Client: What is the target, and where does the binder sit?

Consultant: It is a DUF167 domain-containing protein from Ferroplasma sp. The binder, a nanobody, covers a site where several strands, the end of a helix and nearby loops meet. Every structure and binding effect here is computed rather than measured.

Client: This is the target sequence: MANYINVHVHRGKSGISPGKEWYDVYTMEPFENNRANRDIINQLSKYFNIDYRSIEIARGPTSRKKVIKIND

And this is the starting nanobody, numbered sequentially rather than by an antibody scheme: QVQLVESGGGSVQAGGSLRLSCAASGNIRSFFRVGWFRQAPGKEREGVAALLTRNGITYYADSVKGRFTVSLDNAKNTVYLQMNSLKPEDTALYYCAAGNRLNPRDFDNPSVYKYWGQGTQVTVSA

Predicted structure:
Amino acid sequence: MANYINVHVHRGKSGISPGKEWYDVYTMEPFENNRANRDIINQLSKYFNIDYRSIEIARGPTSRKKVIKIND
Amino acid sequence: QVQLVESGGGSVQAGGSLRLSCAASGNIRSFFRVGWFRQAPGKEREGVAALLTRNGITYYADSVKGRFTVSLDNAKNTVYLQMNSLKPEDTALYYCAAGNRLNPRDFDNPSVYKYWGQGTQVTVSA
Repeated sequence: MANYINVHVHRGKSGISPGKEWYDVYTMEPFENNRANRDIINQLSKYFNIDYRSIEIARGPTSRKKVIKIND
Repeated sequence: QVQLVESGGGSVQAGGSLRLSCAASGNIRSFFRVGWFRQAPGKEREGVAALLTRNGITYYADSVKGRFTVSLDNAKNTVYLQMNSLKPEDTALYYCAAGNRLNPRDFDNPSVYKYWGQGTQVTVSA
């Protein structure tokens, strides 16, 4: 069963804050050339202790509000 | 397959404490989330607390925040619910459940938890 989470992206010092409805993810990487998205995936991988290859952006690759799919 | 068995329920006066245990027959860390639910007679099952097994992040219903603490003992393959300052409205059948959803909004949604215990009764008298 696919696992989906909601992420809201902010500029700032790297980190993840869990909210009630979504995870707030902070990155200093530019939102261009997939750099922010790669950083977000790497942070989520470390945060949940899962392989980064299991994590993909299902919706909102160019949006601050993203839906992340985790294939466990 | 995984079996979950709750224990530690009982009767207590208001203001008292109880510690519930949820022992898993399989590896509880194979699930991303373990949650506690409760159901009082004539009411719908409601989420109480949840724990993400891989990073220890916890979630609580507003009605129990500050009074209840969920924790995991990996060595014993057991999740606990420490219930302090108990109130009569905490009276319910308490269930533990395990699932793989990681979205914070799902912590209290019983439909996304795959495995359930049989429940343990908690009765709080005035």

Its L102, in CDR3, packs against target N3 and F48 and makes backbone hydrogen bonds to target N3 and Y23. Does L102V make a better or a worse binder?

Consultant: A worse one, by prediction, with no reliable pose. Valine is shorter and may not reach target F48.

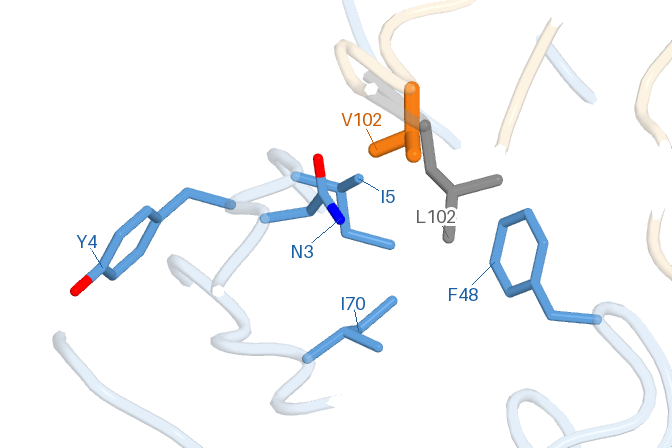
L102V near target N3, I5 and F48, with the old side chain gray, the new one orange and target residues blue. Throughout, dashed lines are the polar contacts of just the one model drawn; only those that persist from model to model count as bonds in the text.

Client: What affinity change is expected if that same leucine is mutated by L102W?

Consultant: None to speak of is predicted, so the start remains the running best. Tryptophan reaches target I50 and I70 as well, but hydrogen bonds to target N3 and from binder Y59 to target Y23 disappear. Gains and losses probably cancel.

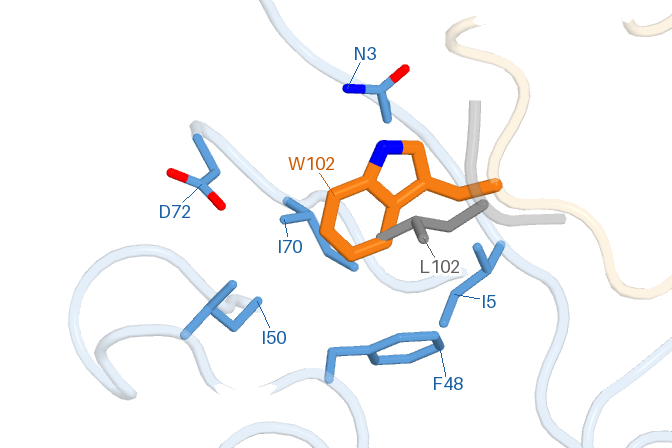
L102W among target N3, F48, I50 and I70.

Client: Binder R54, in CDR2, only grazes target F48, N49 and I50. Would R54L be worth keeping?

Consultant: No, predicted binding declines sharply and the pose becomes uncertain. Such light contacts hardly explain that, though a long, positive side chain may matter here.

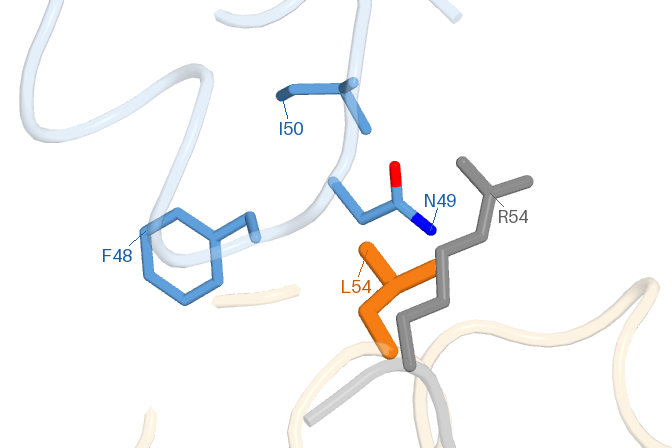
R54L laid onto the earlier pose, beside target F48, N49 and I50.

Client: Binder Y59 hydrogen-bonds to target Y23, with R54 and L102 placed as before. Would R54K+Y59W+L102W leave binding unaffected?

Consultant: No, predicted binding rises greatly, making this the running best. The pose shifts. Binder K54 forms a salt bridge with target D72 and a backbone hydrogen bond to target N49. W102 packs against target N3, I5, F48, I50, I70 and D72, while W59 has no lasting contact. L102W alone is neutral, so the mutations may cooperate, but their shares are unclear.

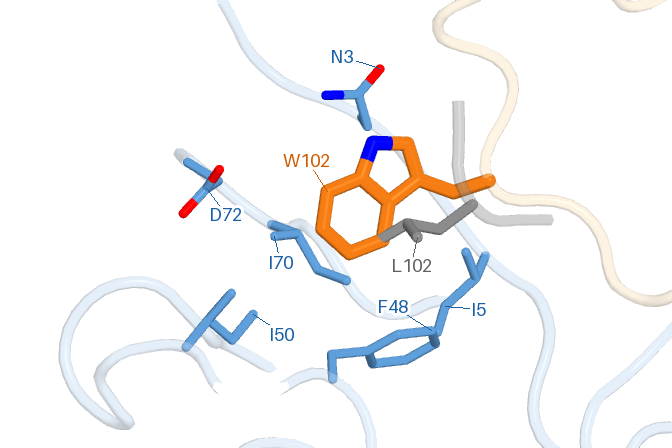
L102W in the triple mutant, among target I5, F48, I50, I70 and D72.

Client: Binder F32, in CDR1, now rests against target F48. Is F32I a gain or a loss?

Consultant: Seemingly a large loss, as the prediction settles on no pose. Branched isoleucine probably cannot reproduce the fit between aromatic rings.

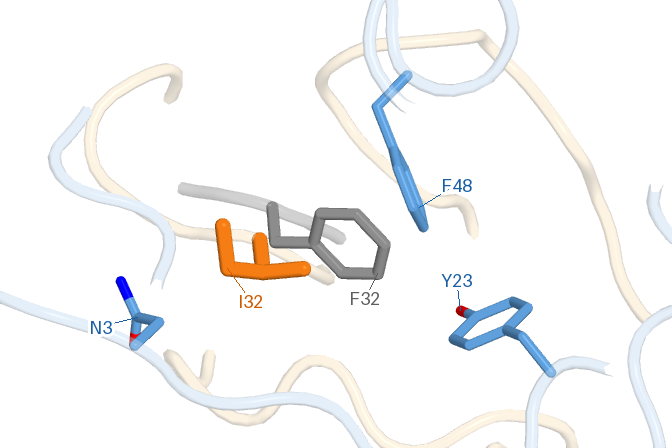
F32I near target Y23 and F48.

Client: Binder N55 hydrogen-bonds to the backbone of target Y47 and packs against target F48. N103 skims target Y23, and P104 nestles against target P18, G19, E21, W22 and Y23. Is N55D+N103H+P104V better or worse?

Consultant: Far worse in the model, with no dependable pose. Aspartate lacks asparagine's hydrogen-bond donor and valine lacks proline's rigidity, but neither can be singled out.

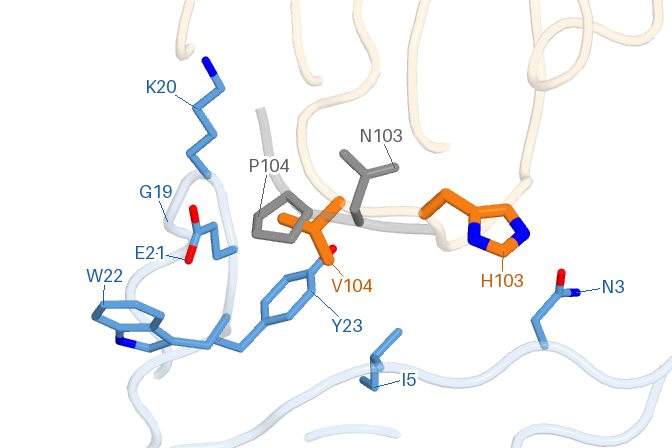
P104V and N103H near target G19, E21, W22 and Y23.

Client: Binder T53 has no persistent target contact. What is the expected change for T53V?

Consultant: A predicted decrease. Valine makes no lasting contact either, and binder R105 loses a hydrogen bond to the backbone of target G19. The effect appears indirect, perhaps through the shape of CDR2.

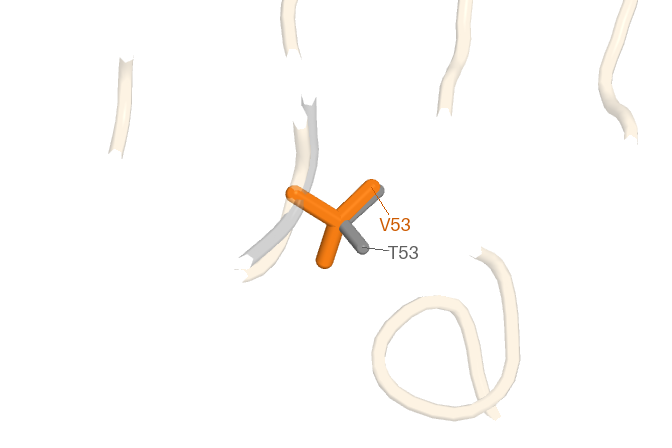
T53V, with no target residue near enough to draw.

Client: Returning to binder F32 against target F48, would F32M be worth adopting?

Consultant: No, modelled binding falls steeply and no clear pose emerges. Methionine is hydrophobic but flexible, so a flat, rigid ring may be what counts.

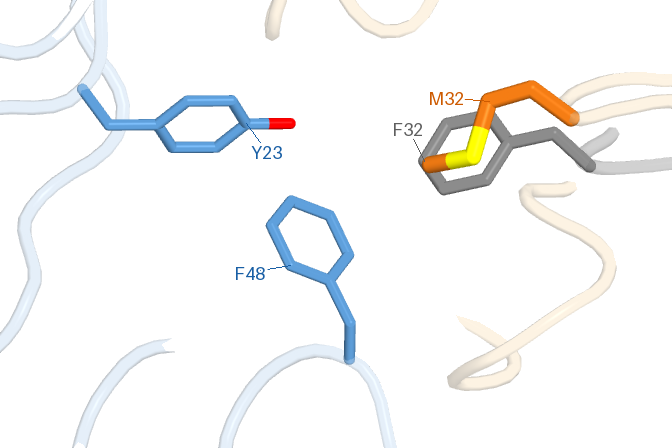
F32M near target Y23 and F48.

Client: Binder N100 brushes target N3, while N55 meets target Y47 and F48, and P104 the target loop around G19. Would N55S+N100K+P104N leave binding as it is?

Consultant: No, predicted binding drops heavily, without a trustworthy pose. Serine may be too short and asparagine a poor substitute for proline's packing, though the added lysine could also contribute.

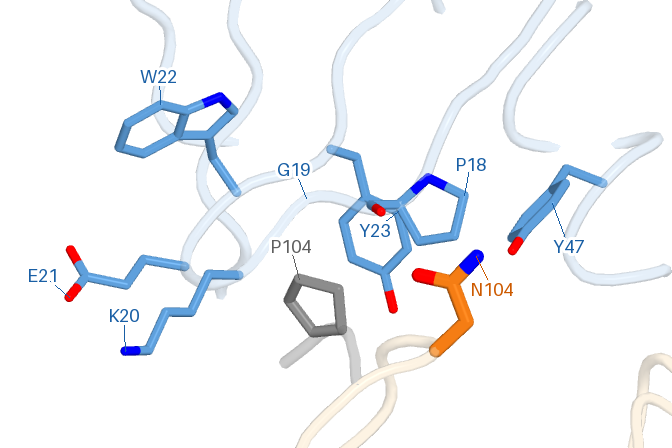
P104N laid onto the earlier pose, near target P18, G19, W22 and Y23.

Client: Binder R105 lies against target G19 and hydrogen-bonds to the backbone of target P18 and G19. N100 and N103 only skim target N3 and Y23, respectively. Is N100G+N103L+R105I a gain or a loss?

Consultant: A large predicted loss, and the pose is unresolved. Replacing these polar side chains together may distort CDR3, but the culprit is unclear.

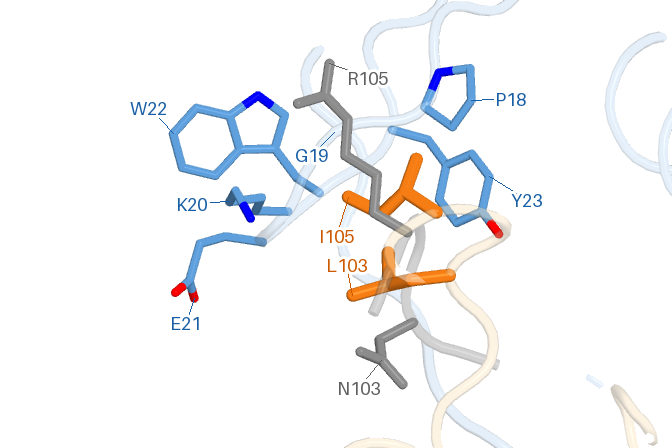
R105I and N103L near target P18, G19 and Y23.

Client: Does F32Y, at the ring touching target F48, make a better or a worse binder?

Consultant: A much worse one, as computed, with no convincing pose. The ring survives, so the added hydroxyl may be awkward to accommodate.

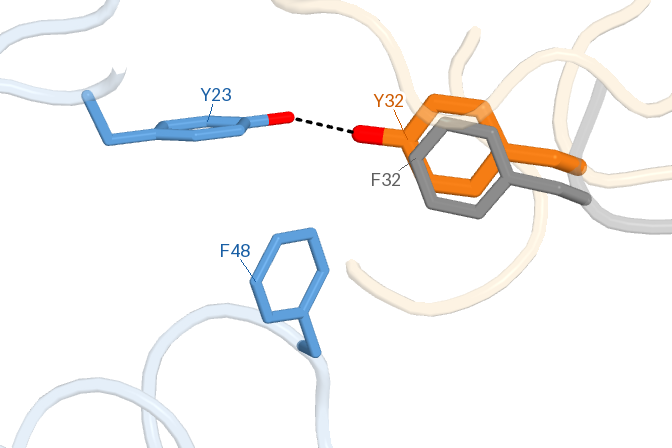
F32Y near target Y23 and F48.

Client: Binder R105 still holds the backbone of target P18 and G19. What is expected of R105A?

Consultant: An increase in predicted affinity, so it joins the running best. Alanine merely brushes target K20, but binder N103 now packs against target I5 and hydrogen-bonds to the backbone of target N6. Removing the bulky arginine may let CDR3 settle against that strand.

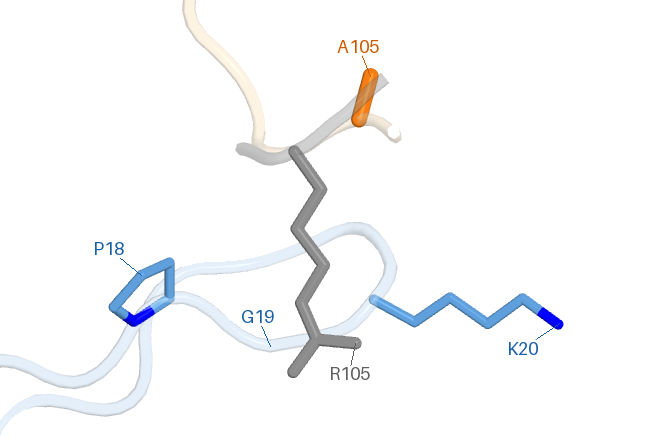
R105A beside target P18, G19 and K20.

Client: Binder F32 meets target F48, I57 packs against target Y47, and R101 grazes target E21. Would F32Y+I57T+R101D be worth keeping?

Consultant: No, predicted binding declines. Y32 still meets target F48, so tyrosine can fit in this setting. However, T57 and D101 have no lasting contacts, and binder W102 leaves target I5. Lost hydrophobic packing is one plausible cause.

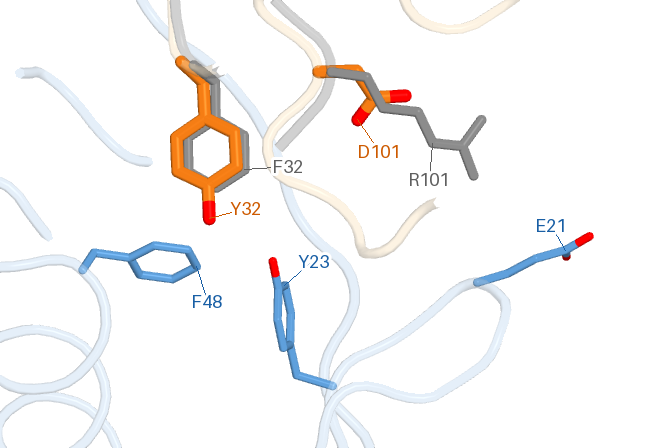
F32Y and R101D near target E21, Y23 and F48.

Client: Binder I57 meets target Y47, N103 holds target I5 and N6, and P104 fits the target stretch from P18 to Y23. Would I57V+N103G+P104V leave binding unaffected?

Consultant: No, it drops greatly in the model. V57 and G103 make only glancing contacts, and V104 packs against just K20 and E21 on the target. The grip seems to loosen in several places at once.

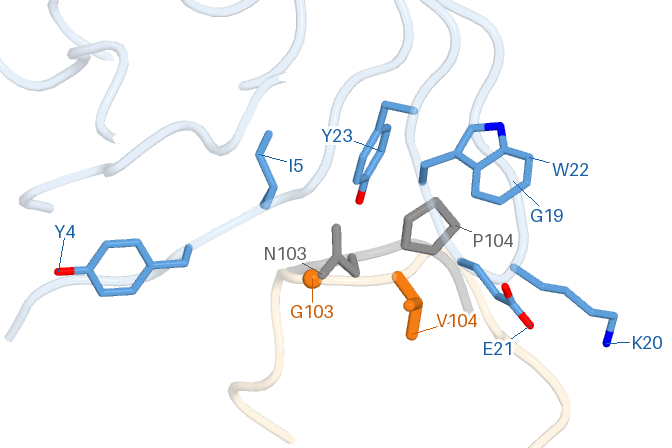
P104V and N103G near target I5, K20, E21 and Y23.

Client: Binder W102 covers the patch around target I5, F48 and I70, F32 also meets target F48, and R101 brushes target E21. Is F32M+R101Y+W102L a gain or a loss?

Consultant: Seemingly a severe loss, with no firm predicted pose. Removing both rings from target F48 is a likely reason, although R101Y is not isolated.

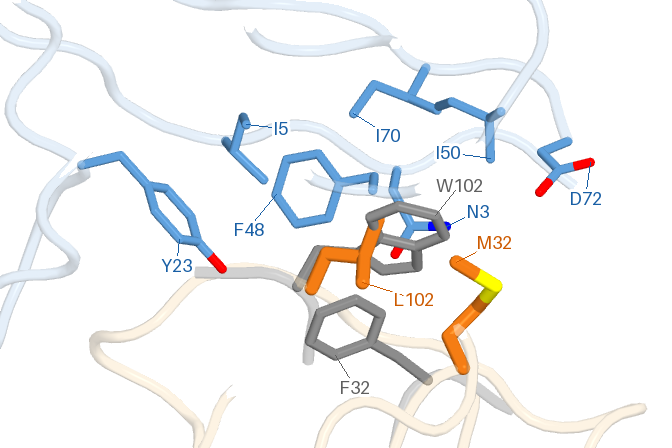
W102L and F32M near target I5, F48, I50 and I70.

Client: Binder K54 pairs with target D72 and has a backbone hydrogen bond to target N49. Is K54Q better or worse?

Consultant: Far worse by prediction, and the pose is in doubt. Neutral glutamine cannot form the salt bridge. Together with R54L, this suggests that positive charge matters here.

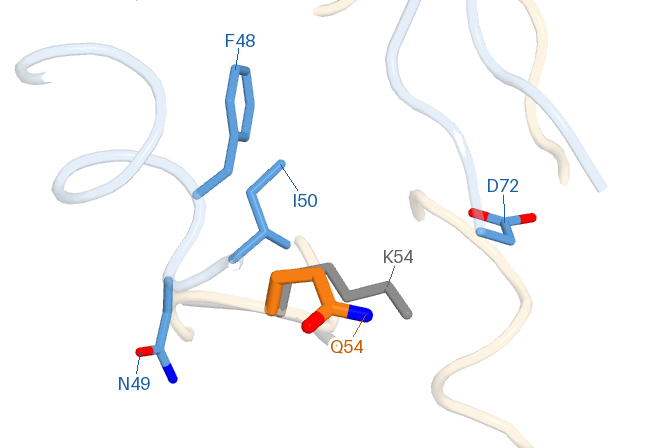
K54Q near target N49, I50 and D72.

Client: With binder F32 on target F48, I57 on target Y47, and N103 on target I5 and N6, what is expected of F32Y+I57L+N103Y?

Consultant: A large computed decrease, with no reliable pose. Tyrosine at 103 may crowd the target strand, but F32Y is also harmful alone in an earlier background, so the blame is uncertain.

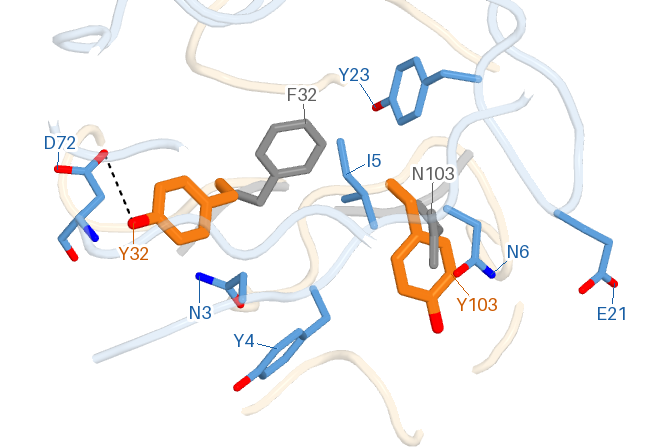
N103Y and F32Y near target I5, N6 and Y23.

Client: Binder W102 spans target N3, I5, F48, I50, I70 and D72. Would W102L alone be worth adopting?

Consultant: No, predicted binding declines sharply. Leucine regains the backbone hydrogen bond to target N3 but packs against only target N3 and F48. Binder F32 also leaves target F48, and K54 loses its salt bridge. Tryptophan thus appears to support its neighbours' contacts, which could explain why its value depends on context.

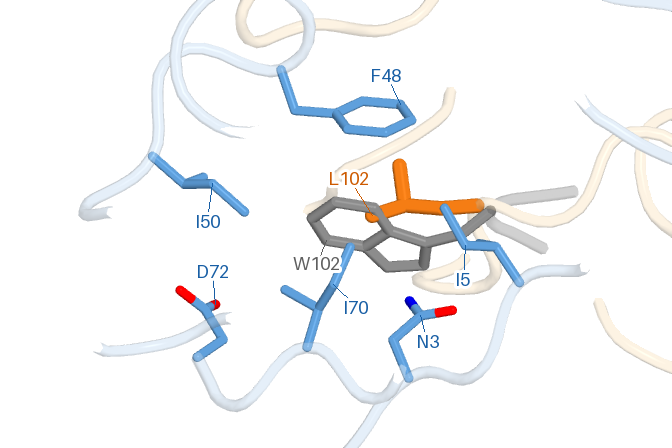
W102L among target N3, I5, F48, I70 and D72.

Client: Binder N55 meets target Y47 and F48, I57 packs against target Y47, and N100 grazes target M1 and N3. Would N55D+I57V+N100V leave binding unaffected?

Consultant: No, modelled binding falls a long way and no pose is secure. Losing a hydrogen-bond donor and shortening isoleucine could both weaken the hold on target Y47, though N100V may contribute.

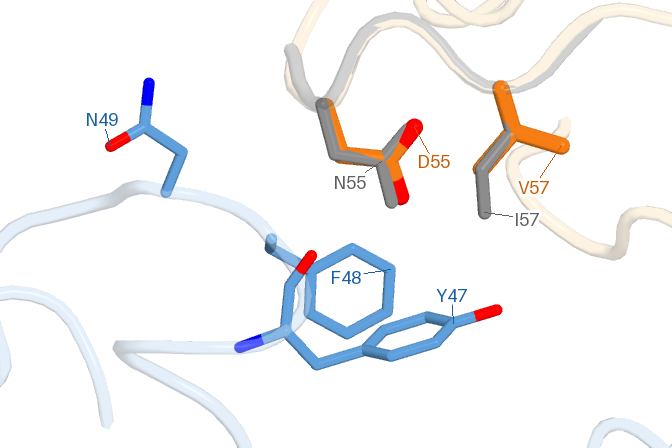
N55D and I57V laid onto the earlier pose, near target Y47, F48 and N49.

Client: Which design is best overall?

Consultant: The one carrying R54K+Y59W+L102W+R105A, predicted to bind far better than the start, with a confidently modelled interface. Its sequence is: QVQLVESGGGSVQAGGSLRLSCAASGNIRSFFRVGWFRQAPGKEREGVAALLTKNGITWYADSVKGRFTVSLDNAKNTVYLQMNSLKPEDTALYYCAAGNRWNPADFDNPSVYKYWGQGTQVTVSA

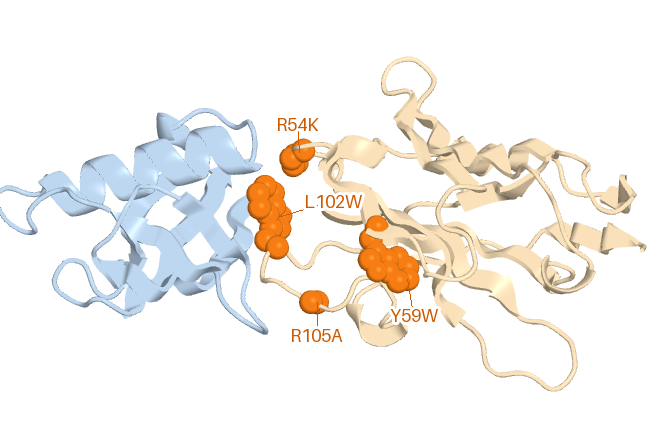
The final complex, with the target pale blue, the binder pale orange and side chains that differ from the start as orange spheres.

Client: What does this target want from a binder?

Consultant: The predictions favor tryptophan at binder position 102, covering target I5, F48, I50 and I70, together with lysine at 54 facing target D72 and phenylalanine at 32 against target F48. They also favor a small alanine at 105 and keeping threonine at 53.

Around that core, binder N55 donates a hydrogen bond to target Y47, I57 packs against it, N103 holds the target strand at I5 and N6, and P104 fits the target loop around G19. These preferences are less certain, since those positions only change in combination.

The predictions argue against shrinking 102, neutralizing 54 or replacing F32, even with tyrosine.